The target is an aminoglycoside phosphotransferase family protein from Enterobacterales.

Target sequence: MHIGRKQPIPQLTSLHDWFHDLKPAARIYGGILKQCAAISEDLLSSPRDVPTLHGDLHHANILDFGSSGWLAIDPKGLKGERGFDYANIFTNPDLGNPVSGIAVVPEIFKQRLNIVTETAGLDRERLLMWICAWCGLSAAWSLESNGPVTVTTKIAEMALSELHY

Starting binder sequence: MRRRSLEARISILILYIADAVAFGIELSESDIRAAARRLGDDDDSAREIFDVAAERAEAFLNRRSKNGRPVFRFRR

Here is the predicted structure of the unmutated complex.
Amino acid sequence: MHIGRKQPIPQLTSLHDWFHDLKPAARIYGGILKQCAAISEDLLSSPRDVPTLHGDLHHANILDFGSSGWLAIDPKGLKGERGFDYANIFTNPDLGNPVSGIAVVPEIFKQRLNIVTETAGLDRERLLMWICAWCGLSAAWSLESNGPVTVTTKIAEMALSELHY
Amino acid sequence: MRRRSLEARISILILYIADAVAFGIELSESDIRAAARRLGDDDDSAREIFDVAAERAEAFLNRRSKNGRPVFRFRR
């Protein structure tokens, strides 16, 4: 009996499952995470344009496209709304390299927002909501490991300001 | 590992170019093509990413110029 080993079927993680850490963290730490969690629940209850997603990605600065340290991790595919694939780009490269000081610049944030909405055909308000949701989730993960949340907090604040929260 | 859609990868390159322009950092065509190769799955997708991103970045950046002068131009 040569081939008795069953290949596992790849499973896509839903964005609903992917975001499971955010709500508990919002209850513990409060503050901006409560707003991010509320937004994430609104988004996840009414998904749009659901292709198979890439789980995450980062944008390197001009000197480094940044293989992410987080990639040492989970190559899972995600399924959920298309806009989420673009949201985590907004924390690059600062999330992996906070001294970069690129993603947290308000004028860069606004320019990135204009570019992505125009070139990817995304609704501006919905993309901003996904940016908040992502920043909240990323902050929740950082808090679990006692890491800094400065980058994610600043970017979430900029996104909330654009949403007039 | 599943890669982002081609559309998303094009957007990443556009942002890379636009960020460089905003910071006054010069990118050569060679630099941008190298970035496109890292984003692409093969030579064909890398070339498509480069072609589309360069065109869209140039159009976006020059449209926002207050003087009507090109803000950004490739040597193509």
């Amino acid at each position: 009996m040569h081939i008795g080993r069953k290949q596992p079927i790849p499973q896509l993680t839903s964005l609903h499952d992917w975001f499971h850490d955010l709500k508990p963290a919002a209850r513990i730490y409060g503050g901006i995470l409560k707003q991010c969690a509320a937004i994430s629940e609104d988004l996840l209850s009414s998904p749009r344009d659901v292709p198979t997603l890439h789980g995450d990605l980062h944008h390197a600065n001009i000197l480094d496209f940044g293989s992410s340290g987080w990639l040492a991790i989970d190559p899972k595919g995600l399924k959920g709304e298309r806009g989420f694939d673009y949201a985590n780009i907004f924390t690059n490269p600062d999330l992996g390299n906070p001294v970069s000081g690129i993603a947290v610049v308000p004028e860069i944030f606004k320019q990135r927002l204009n570019i992505v909405t125009e070139t990817a055909g995304l609704d501006r308000e919905r993309l901003l909501m996904w940016i908040c949701a992502w920043c909240g989730l990323s902050a929740a993960w950082s808090l679990e490991s006692n890491g800094p949340v400065t980058v994610t907090t600043k970017i979430a604040e900029m996104a909330l300001s654009e949403l007039h929260y | 590992m599943r890669r982002r859609s081609l559309e998303a990868r094009i957007s990443i390159l556009i942002l890379y170019i636009a960020d460089a322009v905003a910071f006054g950092i010069e990118l050569s065509e060679s630099d941008i093509r190298a970035a496109a190769r890292r984003l692409g799955d093969d030579d064909d997708s890398a070339r498509e990413i480069f072609d589309v991103a360069a065109e869209r970045a140039e159009a976006f950046l020059n449209r926002r110029s207050k003087n009507g002068r090109p803000v950004f131009r490739f040597r193509r």

All structures and outcomes here are computed predictions, and none has been checked by experiment.

Is binding predicted to suffer with Ala18Gly and Phe23Trp in the binder?

Result: Yes, it declines in the model. Both sit in the binder's first helix. Gly18 keeps alanine's backbone hydrogen bond to the target's Gln111, but where Phe23 rests against the target's Ile102 and Ile108, Trp23 reaches only Ile102, and the binder shifts. Glycine may loosen the helix, or tryptophan may be too bulky; this pair cannot tell us which.

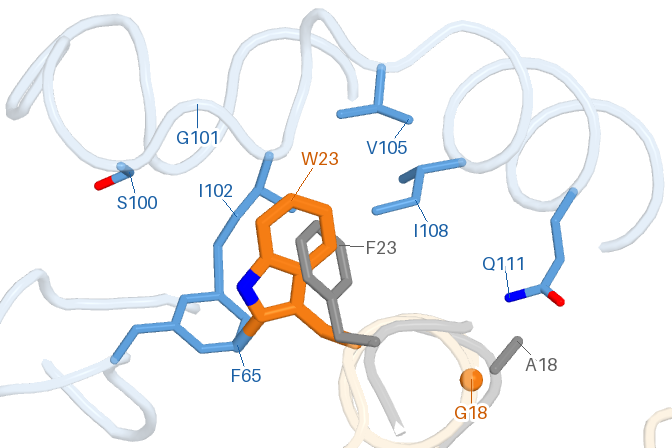
Ala18Gly and Phe23Trp near the target's Ile102, Ile108 and Gln111, with old side chains gray, new ones orange and target residues blue. Only one of the repeated predictions is pictured each time, with dashes for its possible hydrogen bonds; a bond that most other predictions lack is treated as absent in the text.

Would a candidate with Ile12Ser and Ala20Trp be expected to bind less well than the running best, still the starting design?

Result: Yes, less well. In the first helix, Ile12 packs against the target's Ile89, while the small, polar serine only grazes it and Leu71. Trp20 finds the target's Trp70 where alanine has no steady partner, and the binder moves. The lost hydrophobic packing may outweigh the new contact, though neither mutation is tested alone.

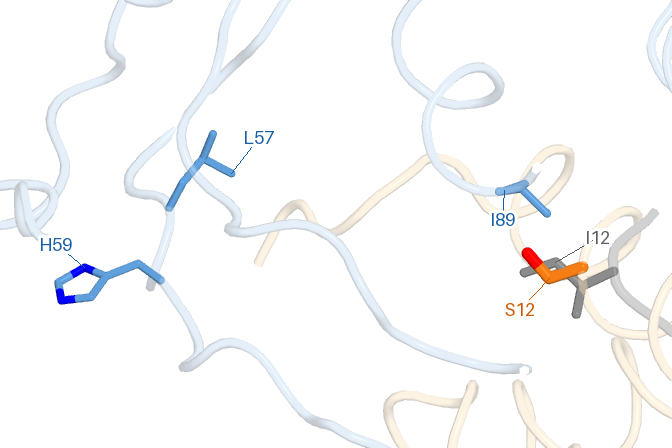
Ile12Ser beside the target's Leu57, His59 and Ile89.

Up, down or flat: where do Glu7Asp and Leu27Trp send predicted binding?

Result: Down. Glu7, early in the first helix, forms a salt bridge with the target's Arg82, hydrogen-bonds to Tyr86 and touches Ala120. The shorter aspartate merely brushes Tyr86 in a shifted pose. Loop position 27 has no steady target contact either way, so reduced reach at position 7 is a plausible, unproven cause.

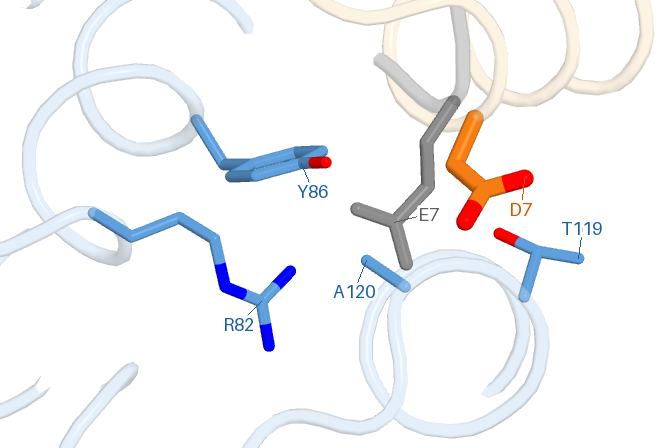
Glu7Asp with the target's Arg82, Tyr86, Thr119 and Ala120.

In short, what is the expected effect of Ile14Val?

Result: It is expected to diminish binding. The binder's Ile14 lies across Ile115 and Thr119 on a target helix. Valine, one carbon smaller, keeps Ile115 but loses Thr119, suggesting that isoleucine's extra length matters.

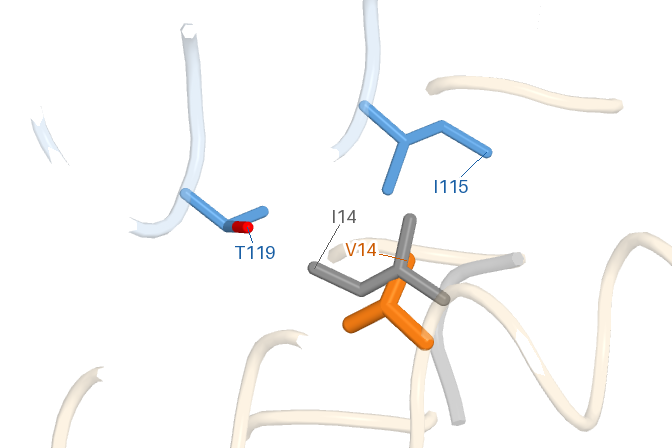
Ile14Val against the target's Ile115 and Thr119.

Does the model lose binding with Glu7Trp?

Result: No, it gains, and this candidate becomes the running best. Tryptophan gives up glutamate's links to the target's Arg82, Tyr86 and Ala120 and leans on Thr119. As the binder shifts, its Arg4 trades hydrogen bonds to the target's Asn88 and Asp85 backbone for a salt bridge with Asp85. The Arg82 salt bridge appears dispensable, and a nonpolar surface may suit this spot better.

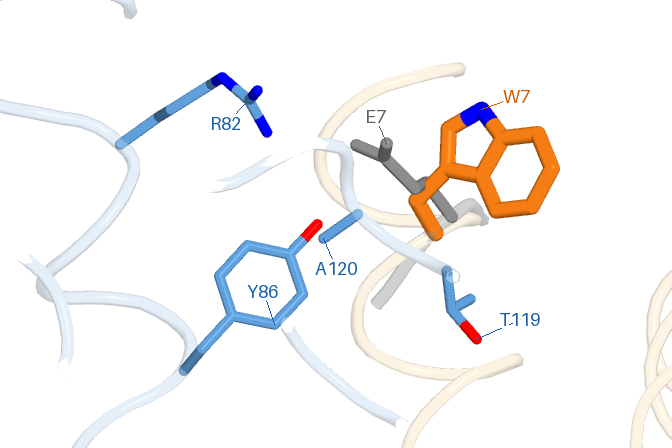
Glu7Trp among the target's Arg82, Tyr86, Thr119 and Ala120.

Would Ile14Gln be predicted to bind less well than the running best?

Result: Yes, far less well. Isoleucine covers the target's Ile115 and Thr119, whereas glutamine yields no reliable placement of the binder. A polar amide is probably a poor match for that surface. Together with the valine result, this suggests that position 14 needs both hydrophobicity and sufficient size.

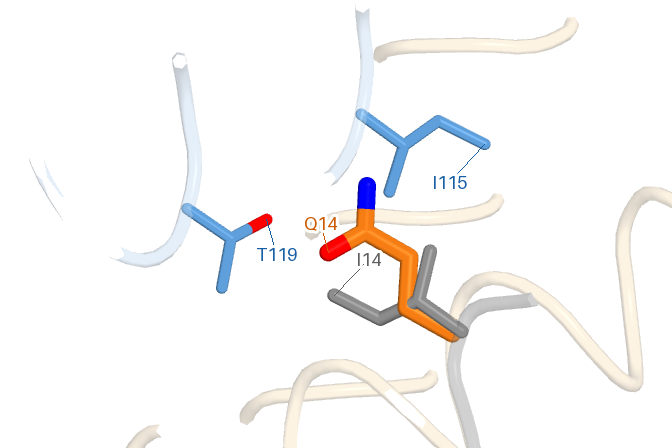
Ile14Gln overlaid on the earlier design's pose, beside the target's Ile115 and Thr119.

Does Ala8Asp move predicted binding up, down or not at all?

Result: Down. The binder's Ala8 sits against the target's Tyr86. Aspartate keeps that contact, hydrogen-bonds to the tyrosine and forms a salt bridge with Arg82. However, the binder shifts, and although it picks up contacts elsewhere, its Ile12 leaves the target's Ile89. The new polar bonds may not repay that loss or the cost of stripping water from a charge.

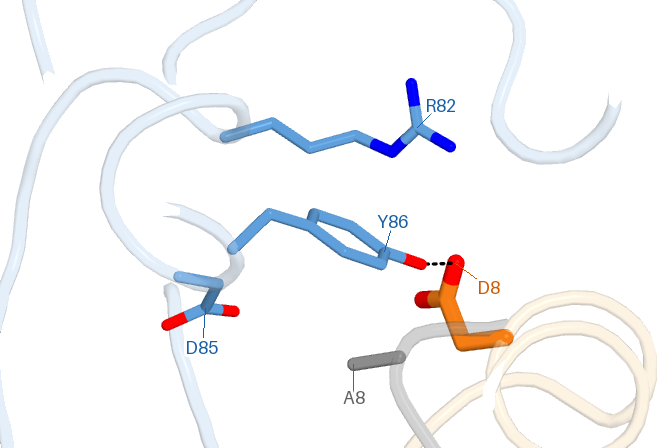
Ala8Asp near the target's Arg82, Asp85 and Tyr86.

Briefly, what should we expect from Tyr16Gly?

Result: Much weaker predicted binding. In the running best, Tyr16 on the first helix lies against the target's Trp70 and Leu71. Glycine holds no steady contact, and the pose changes. Removing the ring probably costs packing, and glycine's flexibility may also unsettle the helix.

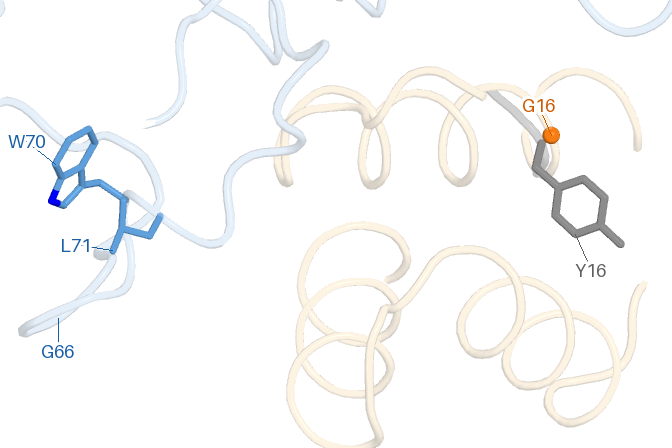
Tyr16Gly with the target's Gly66, Trp70 and Leu71.

Is predicted binding lost with Leu15Tyr?

Result: Yes, it falls steeply. Leu15, midway along the first helix, nestles against the target's Arg112, Ile115 and Val116. With tyrosine, the model cannot place the binder with confidence. A rigid ring tipped with a hydroxyl is likely too large or too polar for this spot.

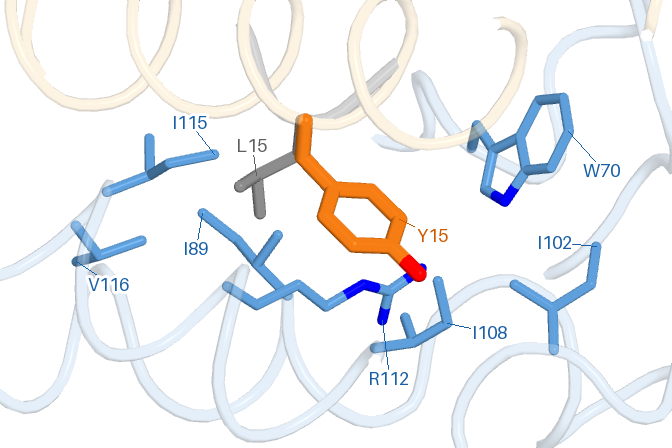
Leu15Tyr overlaid on the earlier design's pose, near the target's Ile89, Arg112, Ile115 and Val116.

Would Ala35Trp with Arg56Asn leave modelled binding below the running best?

Result: Yes, far below. Ala35, in the binder's second helix, only skims the target's Leu71, and Arg56, in the third, is similarly light on Glu118 and Thr119. The candidate has no dependable bound pose. Such faint contacts do not explain the drop, though tryptophan could crowd the interface or the binder's own fold.

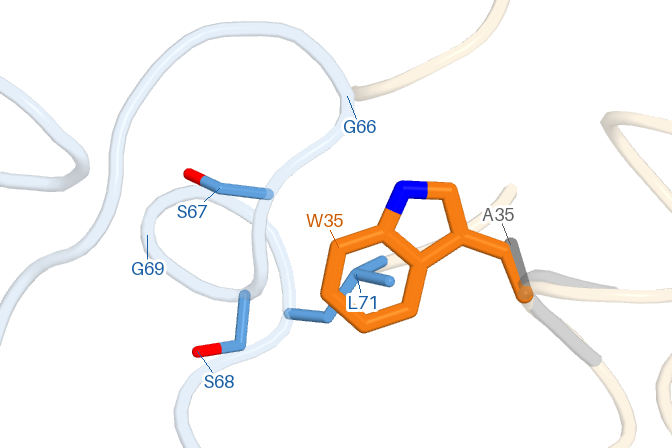
Ala35Trp overlaid on the earlier design's pose, near the target's Gly66, Ser67, Ser68, Gly69 and Leu71.

Up, down or flat: what does Ala18Lys do to predicted binding?

Result: Sharply down. The binder's Ala18 comes close enough to the target's Gln111 for a backbone hydrogen bond, and with lysine no convincing complex emerges. There may be too little room for a long, charged side chain. Given the earlier glycine candidate, small, helix-friendly alanine looks the safest choice.

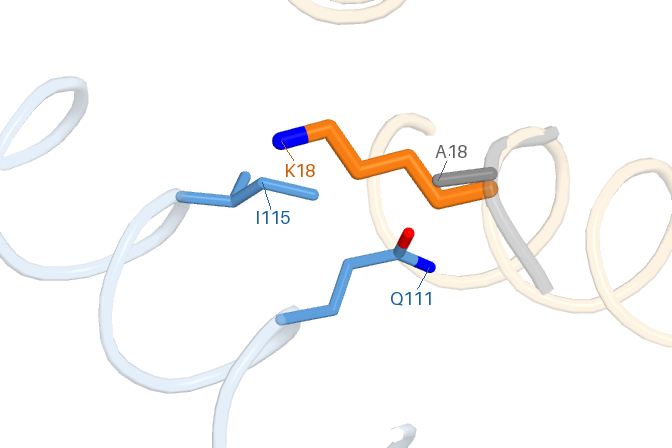
Ala18Lys overlaid on the earlier design's pose, beside the target's Gln111 and Ile115.

How is Tyr16Phe expected to affect binding?

Result: It is expected to reduce it. Without the hydroxyl, the ring leaves the target's Trp70 and Leu71 for Leu63. The binder shifts, and its Arg4 exchanges the salt bridge with the target's Asp85 for its earlier hydrogen bonds. An aromatic ring alone seems insufficient, though the contacts reveal no specific job for the hydroxyl.

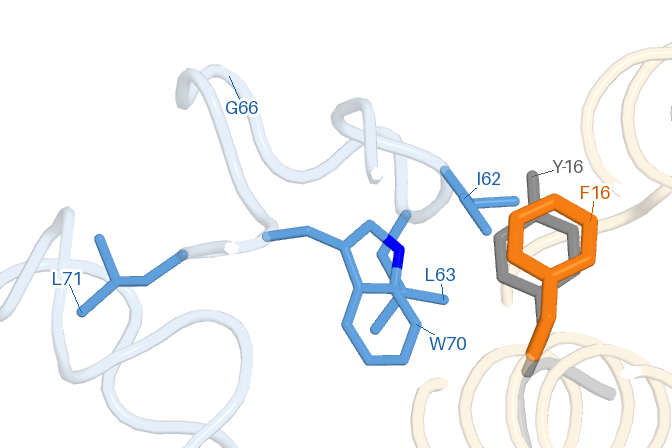
Tyr16Phe among the target's Leu63, Trp70 and Leu71.

Does Val71Arg cost any predicted binding?

Result: No, it adds some, and the mutation joins Trp7 in the running best. Position 71 lies in a loop near the binder's C-terminus, where neither residue touches the target steadily. The contacts leave this gain unexplained.

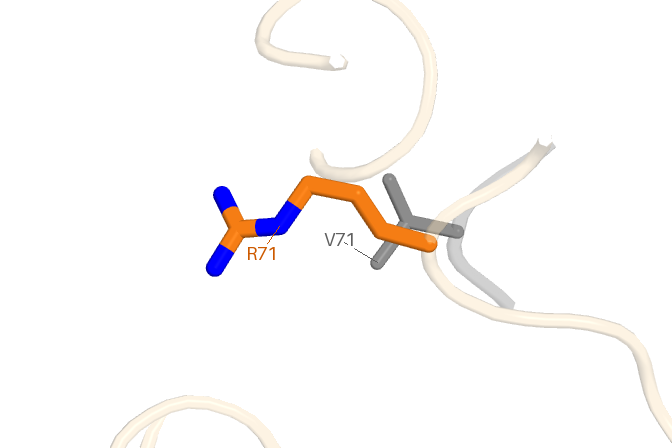
Val71Arg, with no target residue close enough to draw.

Would Phe23Leu bind less well in the model than the running best?

Result: No, it is predicted to bind better and is carried forward. Leucine keeps phenylalanine's contacts with the target's Ile102, in a loop, and Ile108, in a helix, and adds Trp70. The binder's Arg38 also meets the target's Phe65. A smaller, more flexible hydrophobe may fit here more easily than a ring, consistent with the earlier Trp23 candidate.

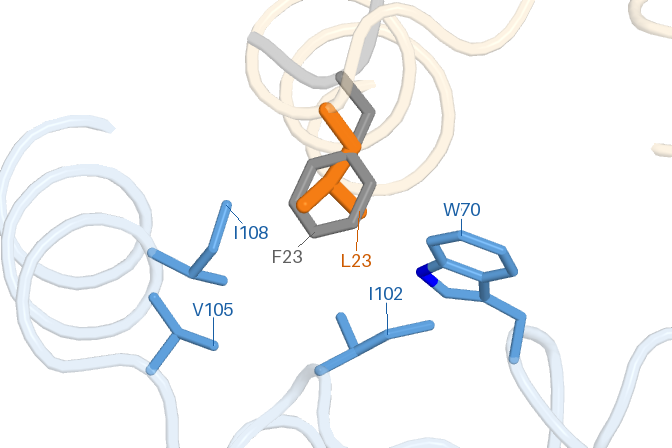
Phe23Leu with the target's Trp70, Ile102, Val105 and Ile108.

Is predicted binding up, down or flat with Ala8Asp and Ile12Lys together?

Result: Down, by a wide margin. Asp8 again adds a hydrogen bond to alanine's contact with the target's Tyr86, this time without the salt bridge. Ile12 in the running best touches the target's Leu71, Ile73 and Ile89; lysine abandons them and just grazes Leu63 as the binder shifts. Asp8 alone was unfavorable in an earlier design, and a charge facing this hydrophobic patch probably compounds the problem.

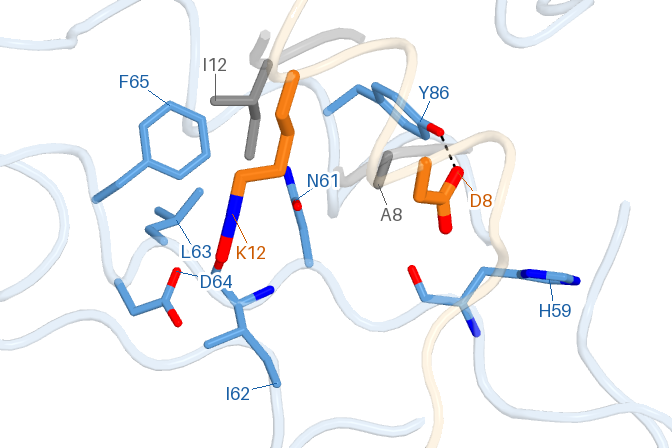
Ala8Asp and Ile12Lys near the target's Leu63, Phe65 and Tyr86.

What is the short answer on the expected effect of Leu6Val?

Result: Essentially none, so the running best keeps leucine. Neither side chain makes steady target contact from this early position in the first helix. The pose shifts, with the binder's Ile12 moving from the target's Leu71 to Trp70, among other exchanges that apparently balance out.

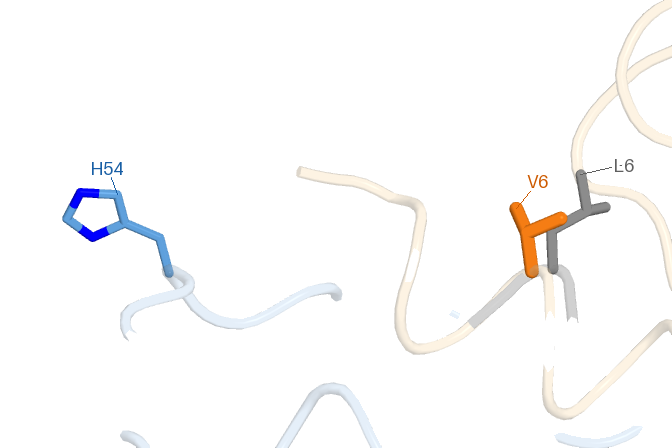
Leu6Val near the target's His54.

Is binding predicted to decline with Trp7Leu and Ser11Val?

Result: No, it is predicted to improve, and both mutations are kept. Trp7 rests on the target's Thr119, while leucine only lightly touches Tyr86, Thr119 and Ala120. One helical turn along, Val11 keeps serine's contact with Tyr86 and adds Thr119. The binder shifts and sheds some contacts, including its Asp19 hydrogen bond to the target's Trp70. Valine may supply the nonpolar cover that tryptophan provided, but the pair leaves the credit unassigned.

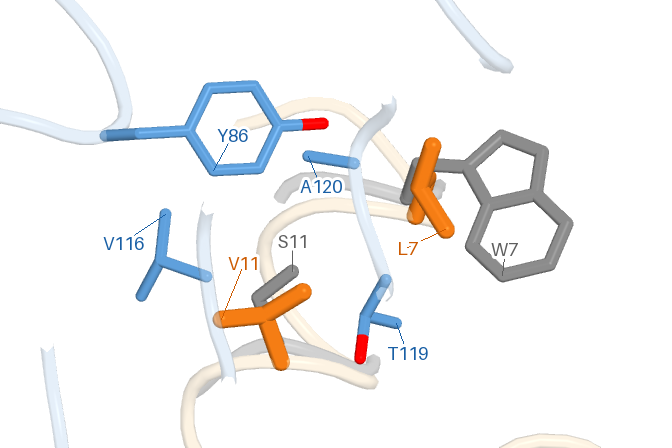
Trp7Leu and Ser11Val with the target's Tyr86, Val116, Thr119 and Ala120.

That candidate is the best overall. It differs from the start by Glu7Leu, Ser11Val, Phe23Leu and Val71Arg, and is predicted to bind far better, with a confidently modelled interface.

Final binder sequence: MRRRSLLARIVILILYIADAVALGIELSESDIRAAARRLGDDDDSAREIFDVAAERAEAFLNRRSKNGRPRFRFRR

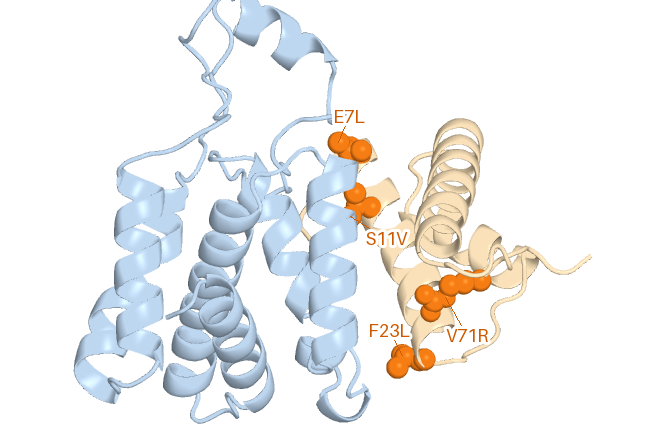
The whole final complex, with the target pale blue, the binder pale orange and side chains that differ from the start as orange spheres.

For this target, the predictions favor a binder helix with a closely fitted aliphatic face. That means Val11 against the target's Tyr86 and Thr119, Ile12 on Ile89, Ile14 on Ile115, Leu15 against Arg112, Ile115 and Val116, and Leu23 on Ile102 and Ile108. Alanine suits binder positions 8 and 18, close to the target's Tyr86 and Gln111, and position 7 does better with a hydrophobic residue than an acid. The binder's Tyr16 is worth keeping, although it has no steady contact in the final model, as is the unexplained Arg71.

Around that face, the binder's Arg2, Asp19 and Arg63 form salt bridges with the target's Asp85, Arg112 and Glu118, respectively. Binder Arg4 hydrogen-bonds to the target's Asn88 and Asp85 backbone, and binder Phe60 covers Gln111, Asn114 and Ile115. These positions were never varied, so their support comes from the modelled structure alone.

The predictions argue against polar or charged side chains at binder positions 8, 12, 14 and 18, against shortening Ile14, and against a bulky ring at 15. They favor fit along the hydrophobic face over an extra salt bridge.